# Shaping a minibinder for a bacterial sulfur carrier

The target is the sulfur carrier subunit of bacterial molybdopterin synthase, an enzyme that helps build the molybdenum cofactor. The site combines short stretches of helix and strand with a loop rich in charged residues and a nonpolar C-terminal tail.

Target sequence: MADTATVRIPTPLRTLTGGQDEVKAAGGTVGELIENLEKSYPGIRDRLLDEKGVRRFVNIFVGDEDIRFLDGLKTPVKGGDQVAIVPAIAGG

The starting binder has 66 residues: SGPYDEFLRNLRHLYERLDDEDDRRAVRDAIDRLERSGLRTAEGIWKEFMDDMPDLERLMDIVDNQ

Folding the sequences together gives this model.
């Protein structure tokens, strides 16, 4: 059983993933998944998170749902889930 | 609403609400840069302003806490 999610990488971040538009990452929550992404792709965490959590100019989806409307970084992620990192310009 | 209009609106909101002259000038410069850029997509704008995002976030926090 694969215990990894598929993470869609936006174009501006693909220099960090060696050009990959999707990568696999383990983690039971979005926060854990991002820390595991950092181990494989140094620098990616700082593009997604600051000291307060997910950066204003980044949206993260599990399936079709923005994690801001779920549990944020504590949102559960299961093997086989799709996680999307999407640049946001509005910021809120 | 497109991403250009949204980002420009956010920058103008910052400019109108900030008190610090250096911060206001930084936002004015960002507005000018955006308007001259020809960029219209979220990914294009995000890529162009990626290095500015931490300071813009700080400024938004300042305005949100006024």

The binder meets the target with helices 1 and 3, and each variant is made from the running best. All structures and binding outcomes here are computed, not measured.

## 1. E43D and P54D

Will E43D and P54D, both in helix 3, let the binder engage the target more strongly? Yes, the prediction is stronger binding.

Shortening residue 43 trades a hydrogen bond to target T11 and contact with P87 for contact with P12. Proline 54 only grazes target R55, whereas aspartate forms a salt bridge with it. Either mutation could be responsible, and both carry forward.

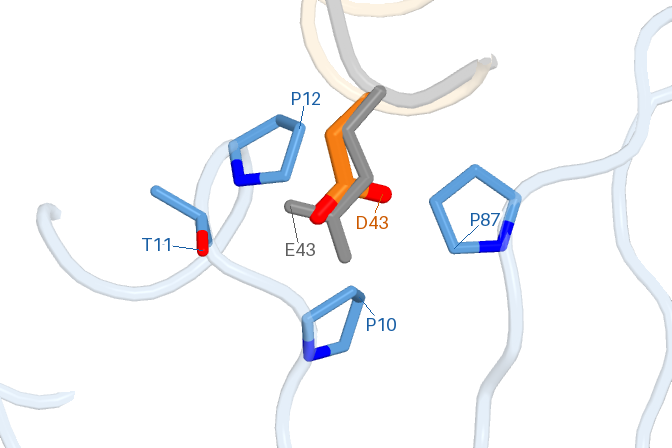
E43D beside target P10, T11, P12 and P87, with the old side chain gray, the new one orange and target residues blue. Dashes in these pictures mark polar contacts in a single prediction; the text goes by what most predictions agree on, which may be fewer bonds.

## 2. N10L

Would the binder bind better or worse after N10L in helix 1? Better, as modelled.

Asparagine's hydrogen bond to the backbone of target I89 gives way to leucine's contacts with target F57 and G91. Covering the aromatic ring probably outweighs the lost bond. N10L joins the running best.

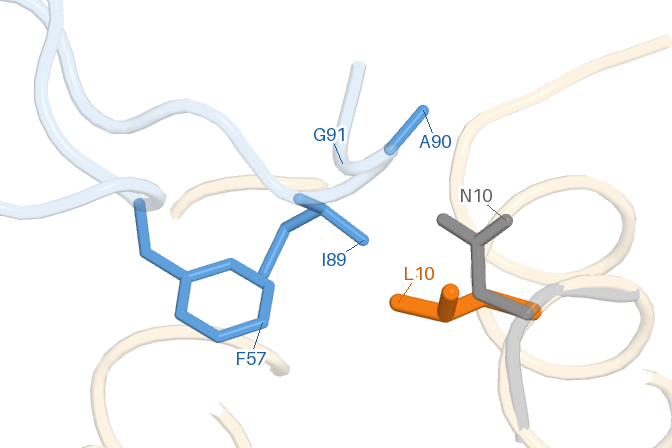
N10L with target F57, I89, A90 and G91.

## 3. M50E and E57V

Do M50E and E57V in helix 3 damage binding? They do: predicted binding suffers badly.

Binder M50 lies against target R47, while binder E57 forms a salt bridge with target R55 and a hydrogen bond to the R56 backbone. Valine's side chain can make neither bond, but the variant cannot be placed reliably, and either mutation may contribute.

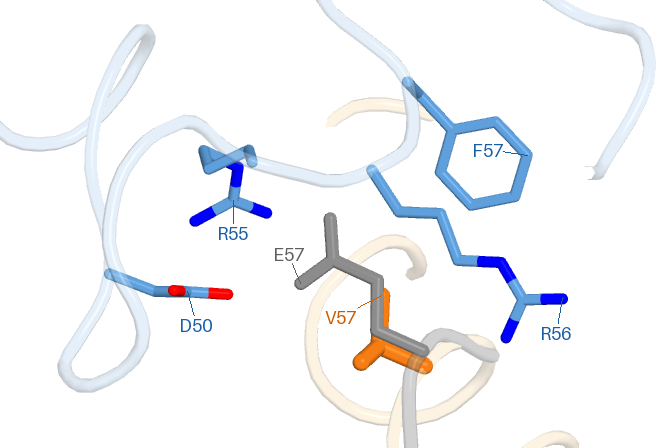
E57V with target D50, R55, R56 and F57.

## 4. D64E

Does D64E make the binder less sticky toward the target? No, it is predicted to be about equally sticky.

Near the end of helix 3, either acid pairs with target R56, so the extra length seems immaterial. The running best is unchanged.

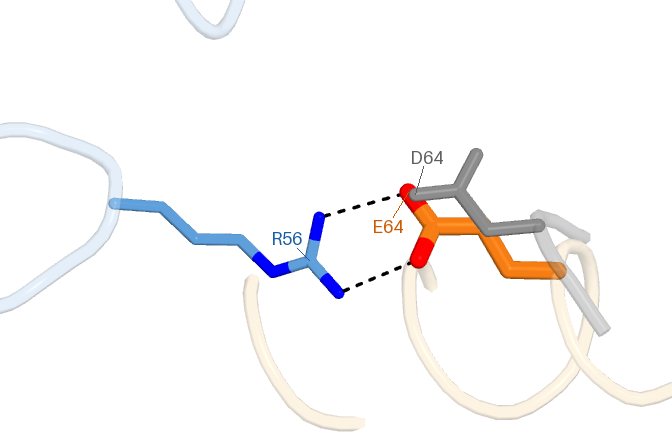
D64E beside target R56.

## 5. E57Y

What happens to affinity when E57Y is introduced? Predicted affinity falls sharply.

No dependable binding arrangement emerges. Although the glutamate sits near negatively charged target D50, its bonds to target R55 and R56 apparently matter more, and a bulky, neutral ring is a poor substitute.

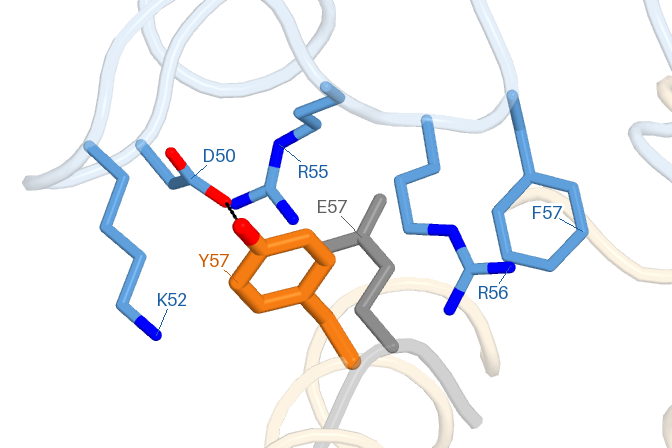
E57Y amid target D50, K52, R55, R56 and F57.

## 6. A42F and M60W

Is the variant with A42F and M60W worth pursuing? No, it is expected to bind far worse.

In helix 3, A42 just brushes target I89, and M60 rests against target R56, F57 and G91. The larger rings may crowd the interface, though their placement is too uncertain to tell.

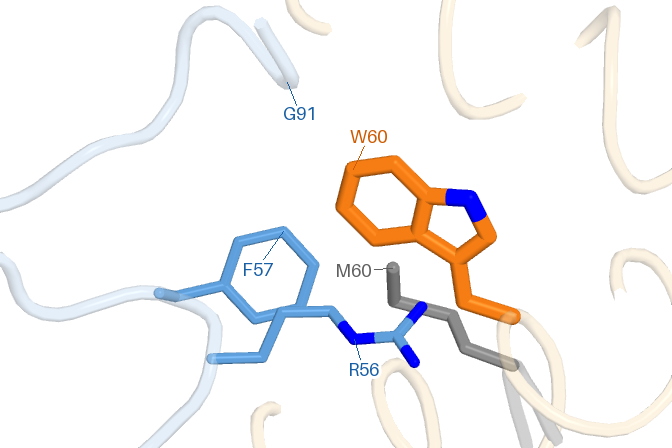
M60W with target R56, F57 and G91.

## 7. F7K and D64E

Will F7K and D64E strengthen the binder's hold? Yes, modelled binding is much stronger.

In helix 1, lysine keeps phenylalanine's contact with target I89 and adds a hydrogen bond to its backbone. E64 still pairs with target R56. Binder L10, A42 and M53 gain contacts with target A90, I89 and R47 respectively, while binder E6 leaves A90.

Since D64E alone changes little, F7K probably drives the gain, offering the target's tail both a hydrocarbon stem and a hydrogen bond donor. Both mutations carry forward.

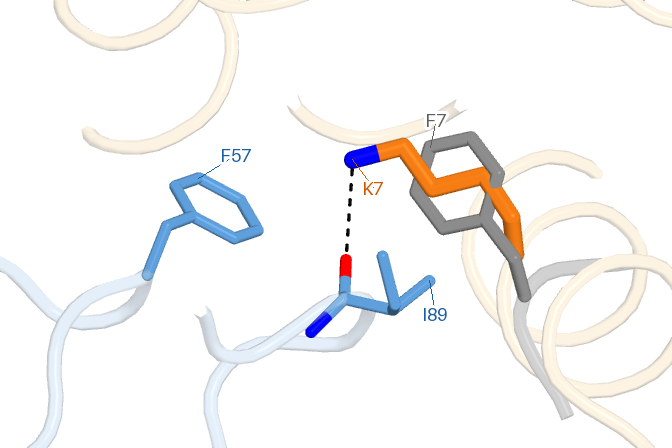
F7K beside target F57 and I89.

## 8. W46Y and D54E

Would binding be better or worse after W46Y and D54E? Far worse, by prediction.

W46, in helix 3, touches target P12, L13, P87 and I89 and hydrogen-bonds to the F57 backbone. Tyrosine touches P12, F57 and P87 but loses L13, I89 and that bond. Binder E54 keeps the salt bridge to target R55, although binder E57 loses some contacts nearby. The smaller ring is a plausible cause, but is not tested alone.

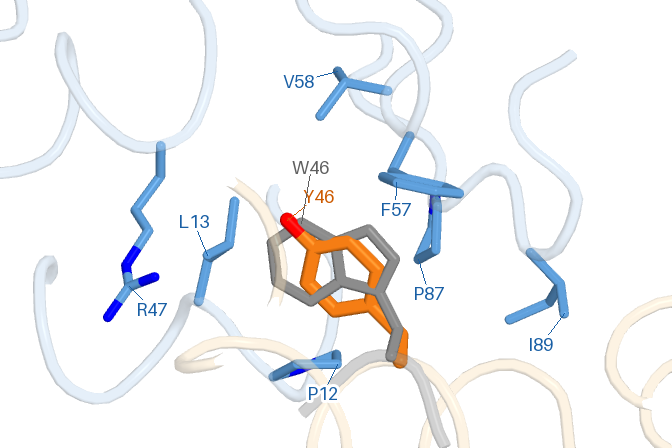
W46Y among target residues including P12, L13, F57, P87 and I89.

## 9. K7Y and D54E

Do K7Y and D54E harm binding? They do, and the computed loss is large.

Tyrosine may be unable to reproduce lysine's bond to the backbone of target I89. However, the new complex is uncertain, and lengthening the acid facing target R55 could also contribute.

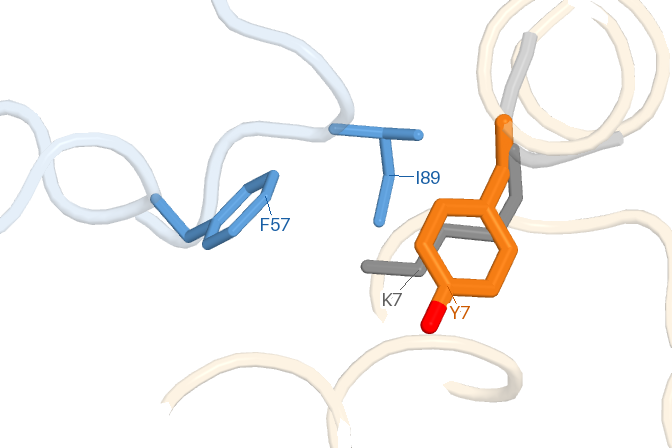
K7Y beside target F57 and I89.

## 10. L10M

Does the binder become less sticky with L10M? No, its predicted stickiness is about the same.

Methionine touches target F57 and A90 just as leucine does, with small contact shifts along the target's tail. Either nonpolar side chain seems adequate, and the running best keeps leucine.

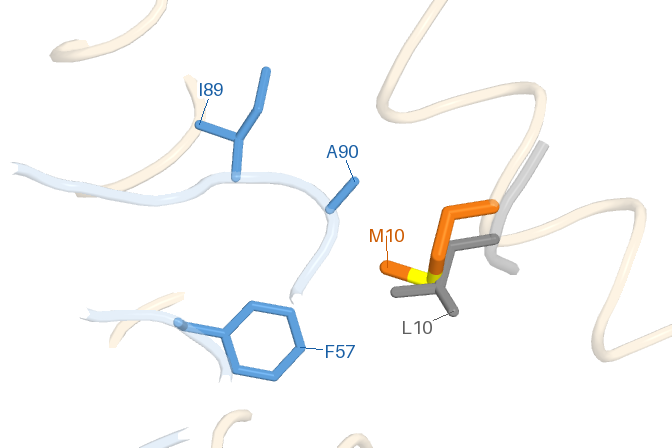
L10M with target F57, I89 and A90.

## 11. L10R and E57F

What do L10R and E57F do to affinity? Modelled affinity drops steeply.

One puts a charge where leucine covers target F57, and the other removes the acid paired with target R55. Both look unfavorable, but there is no trustworthy structure to confirm either explanation.

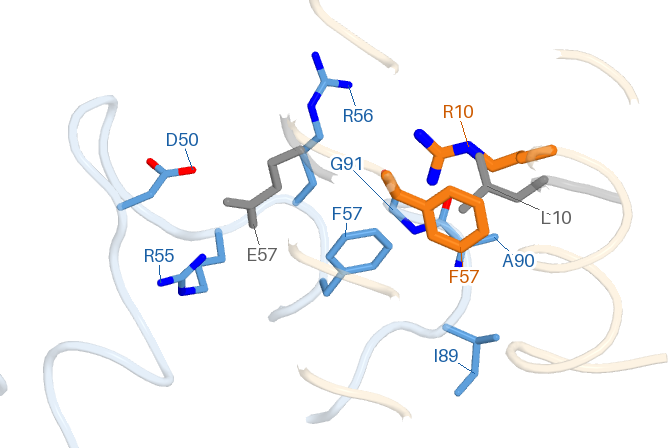
E57F and L10R laid onto the earlier design's pose, near target R55, R56, F57 and I89.

## 12. D43L and W46Y

Is combining D43L with W46Y worthwhile? No, predicted binding is far worse.

Both original residues touch target P12, and the variant finds no convincing fit. W46Y has now accompanied large losses with different partners, which suggests tryptophan matters, without clearing D43L.

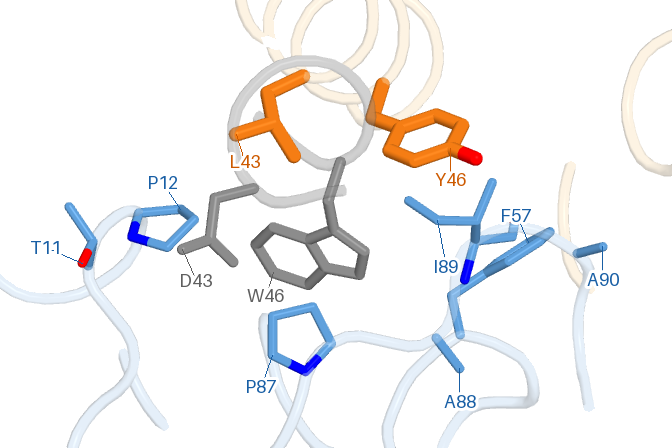
W46Y and D43L laid onto the earlier design's pose, near target T11, P12, F57, P87 and I89.

## 13. W46I

Will W46I let the binder engage more strongly? No, much less strongly in the prediction.

Isoleucine still reaches target P12, P87 and I89, but misses L13 and cannot hydrogen-bond to the F57 backbone. Other contacts rearrange, and binder K7 loses its bond to target I89. Being nonpolar seems insufficient here: tryptophan's breadth and ring NH probably both count.

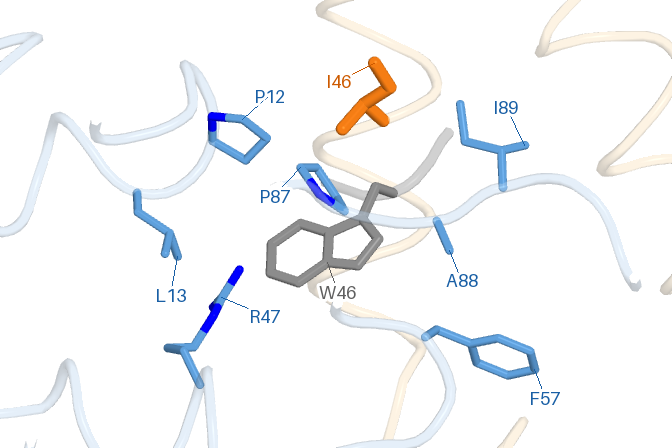
W46I among target residues including P12, L13, F57, P87 and I89.

## 14. K47M and M50Y

Would the binder fare better or worse with K47M and M50Y? Much worse, as computed.

In helix 3, K47 leans on target P12, and M50 meets target R47 through packing and a backbone hydrogen bond. A rigid ring may fit poorly where flexible methionine sits, but the variant's geometry is unresolved and neither mutation is isolated.

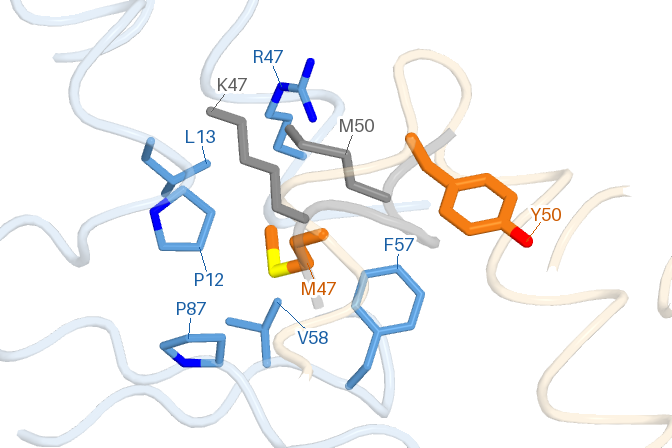
K47M and M50Y near target P12, L13, R47, F57, V58 and P87.

## 15. I45W and M60D

Do I45W and M60D in helix 3 damage binding? Yes, expected binding suffers greatly.

Binder I45 contacts target I89, and M60 covers target R56 and F57. Tryptophan may be too large, or aspartate too short and polar, although their contacts cannot be assigned with confidence.

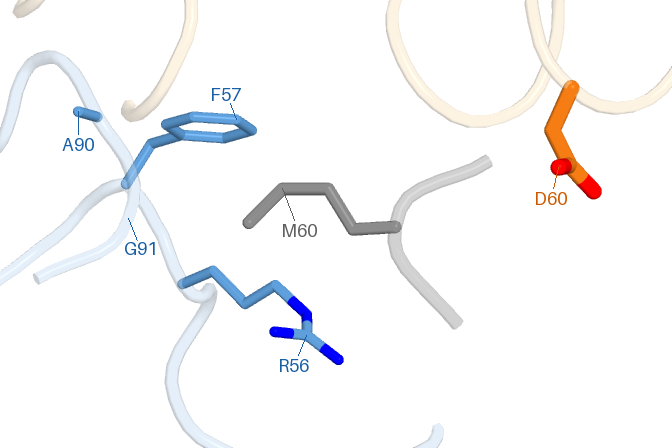
M60D laid onto the earlier design's pose, with target R56, F57, A90 and G91.

## 16. D51W and M53Q

Is the binder less sticky with D51W and M53Q? Yes, it is predicted to be far less sticky.

Midway along helix 3, D51 forms a salt bridge with target R47, and M53 nestles against target R47, R55 and F57. Removing the charge or making the packing residue polar could each hurt. The variant has no well-defined placement.

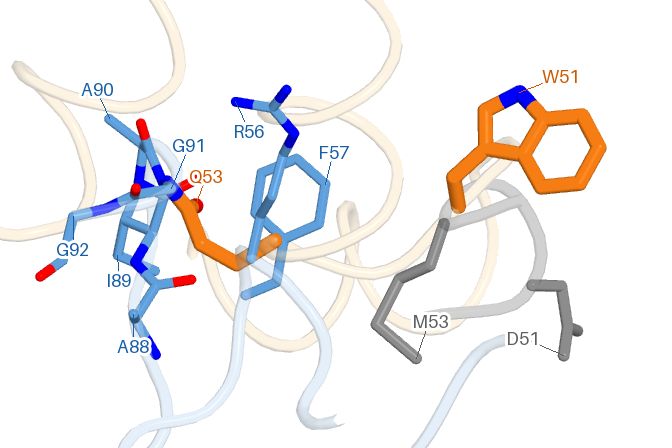
M53Q and D51W laid onto the earlier design's pose, with target R56, F57 and A88 through G92.

## 17. D54S

What happens to affinity with D54S? Computed affinity holds roughly steady.

Serine replaces the salt bridge to target R55 with a hydrogen bond, suggesting that a neutral polar partner is enough. The running best keeps aspartate.

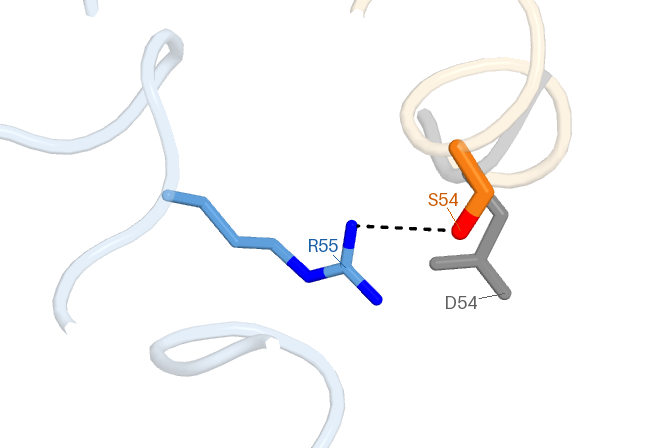
D54S beside target R55.

## 18. A42E

Is A42E worth pursuing? No, it binds far worse in the model.

Alanine sits against target I89, while glutamate finds no lasting partner. Binder K7 also loses its bond to I89, and binder L10 and D43 lose contact with target A90 and P12 respectively. A larger, charged side chain seems to disturb the fit around the tail.

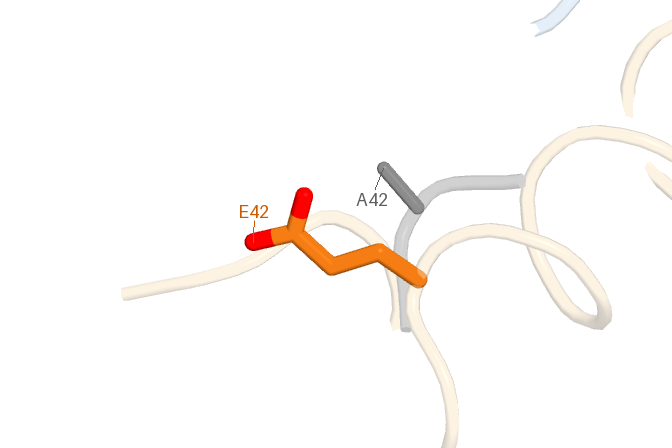
A42E with the old binder laid onto the new pose and no target residue close enough to draw.

## 19. M50R

Will M50R tighten the binder's grip? No, predicted binding is much weaker.

Methionine lies against target R47, so arginine could bring like charges together. No reliable complex is available to confirm this, and repulsion would not explain the losses in the paired variants containing M50E or M50Y. A preference for a flexible, nonpolar side chain would fit all three.

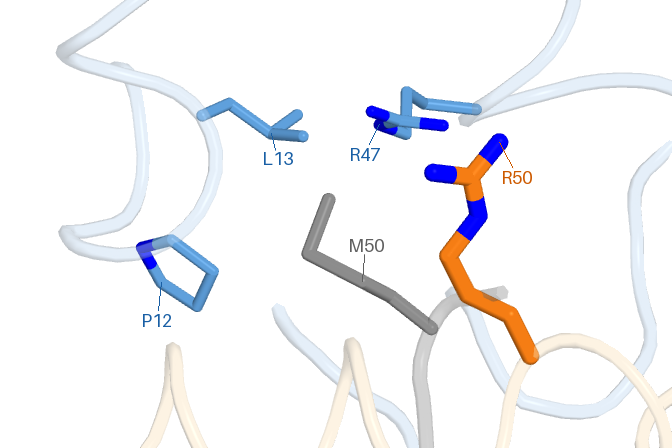
M50R with target P12, L13 and R47.

## What this target wants

The overall best is variant 7, which carries F7K, N10L, E43D, P54D and D64E. It is predicted to bind far better than the start, with a confidently modelled interface.

Final sequence: SGPYDEKLRLLRHLYERLDDEDDRRAVRDAIDRLERSGLRTADGIWKEFMDDMDDLERLMDIVENQ

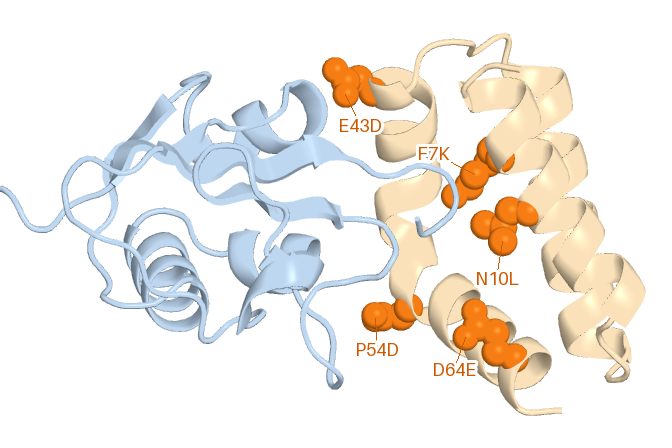
The final complex, with the target pale blue, the binder pale orange and side chains that differ from the start as orange spheres.

The predictions favor tryptophan at binder position 46, spanning the nonpolar patch around target P12 and bonding to the F57 backbone. Along the target's tail, they favor lysine at 7 to bond with the I89 backbone, leucine or methionine at 10, and a small alanine at 42. Methionine suits position 50. Binder I45, M53 and M60 add nonpolar packing, though their mutations are tested only in pairs.

Opposite the target's charged loop, the predictions favor glutamate at binder position 57, aspartate or serine at 54, and either acid at 64. Binder D51 and D61 supply further salt bridges. The changes to avoid, on this computed evidence, are shrinking residue 46, replacing the acid at 57 with a ring or nonpolar group, and adding charge or bulk at 42 or 50.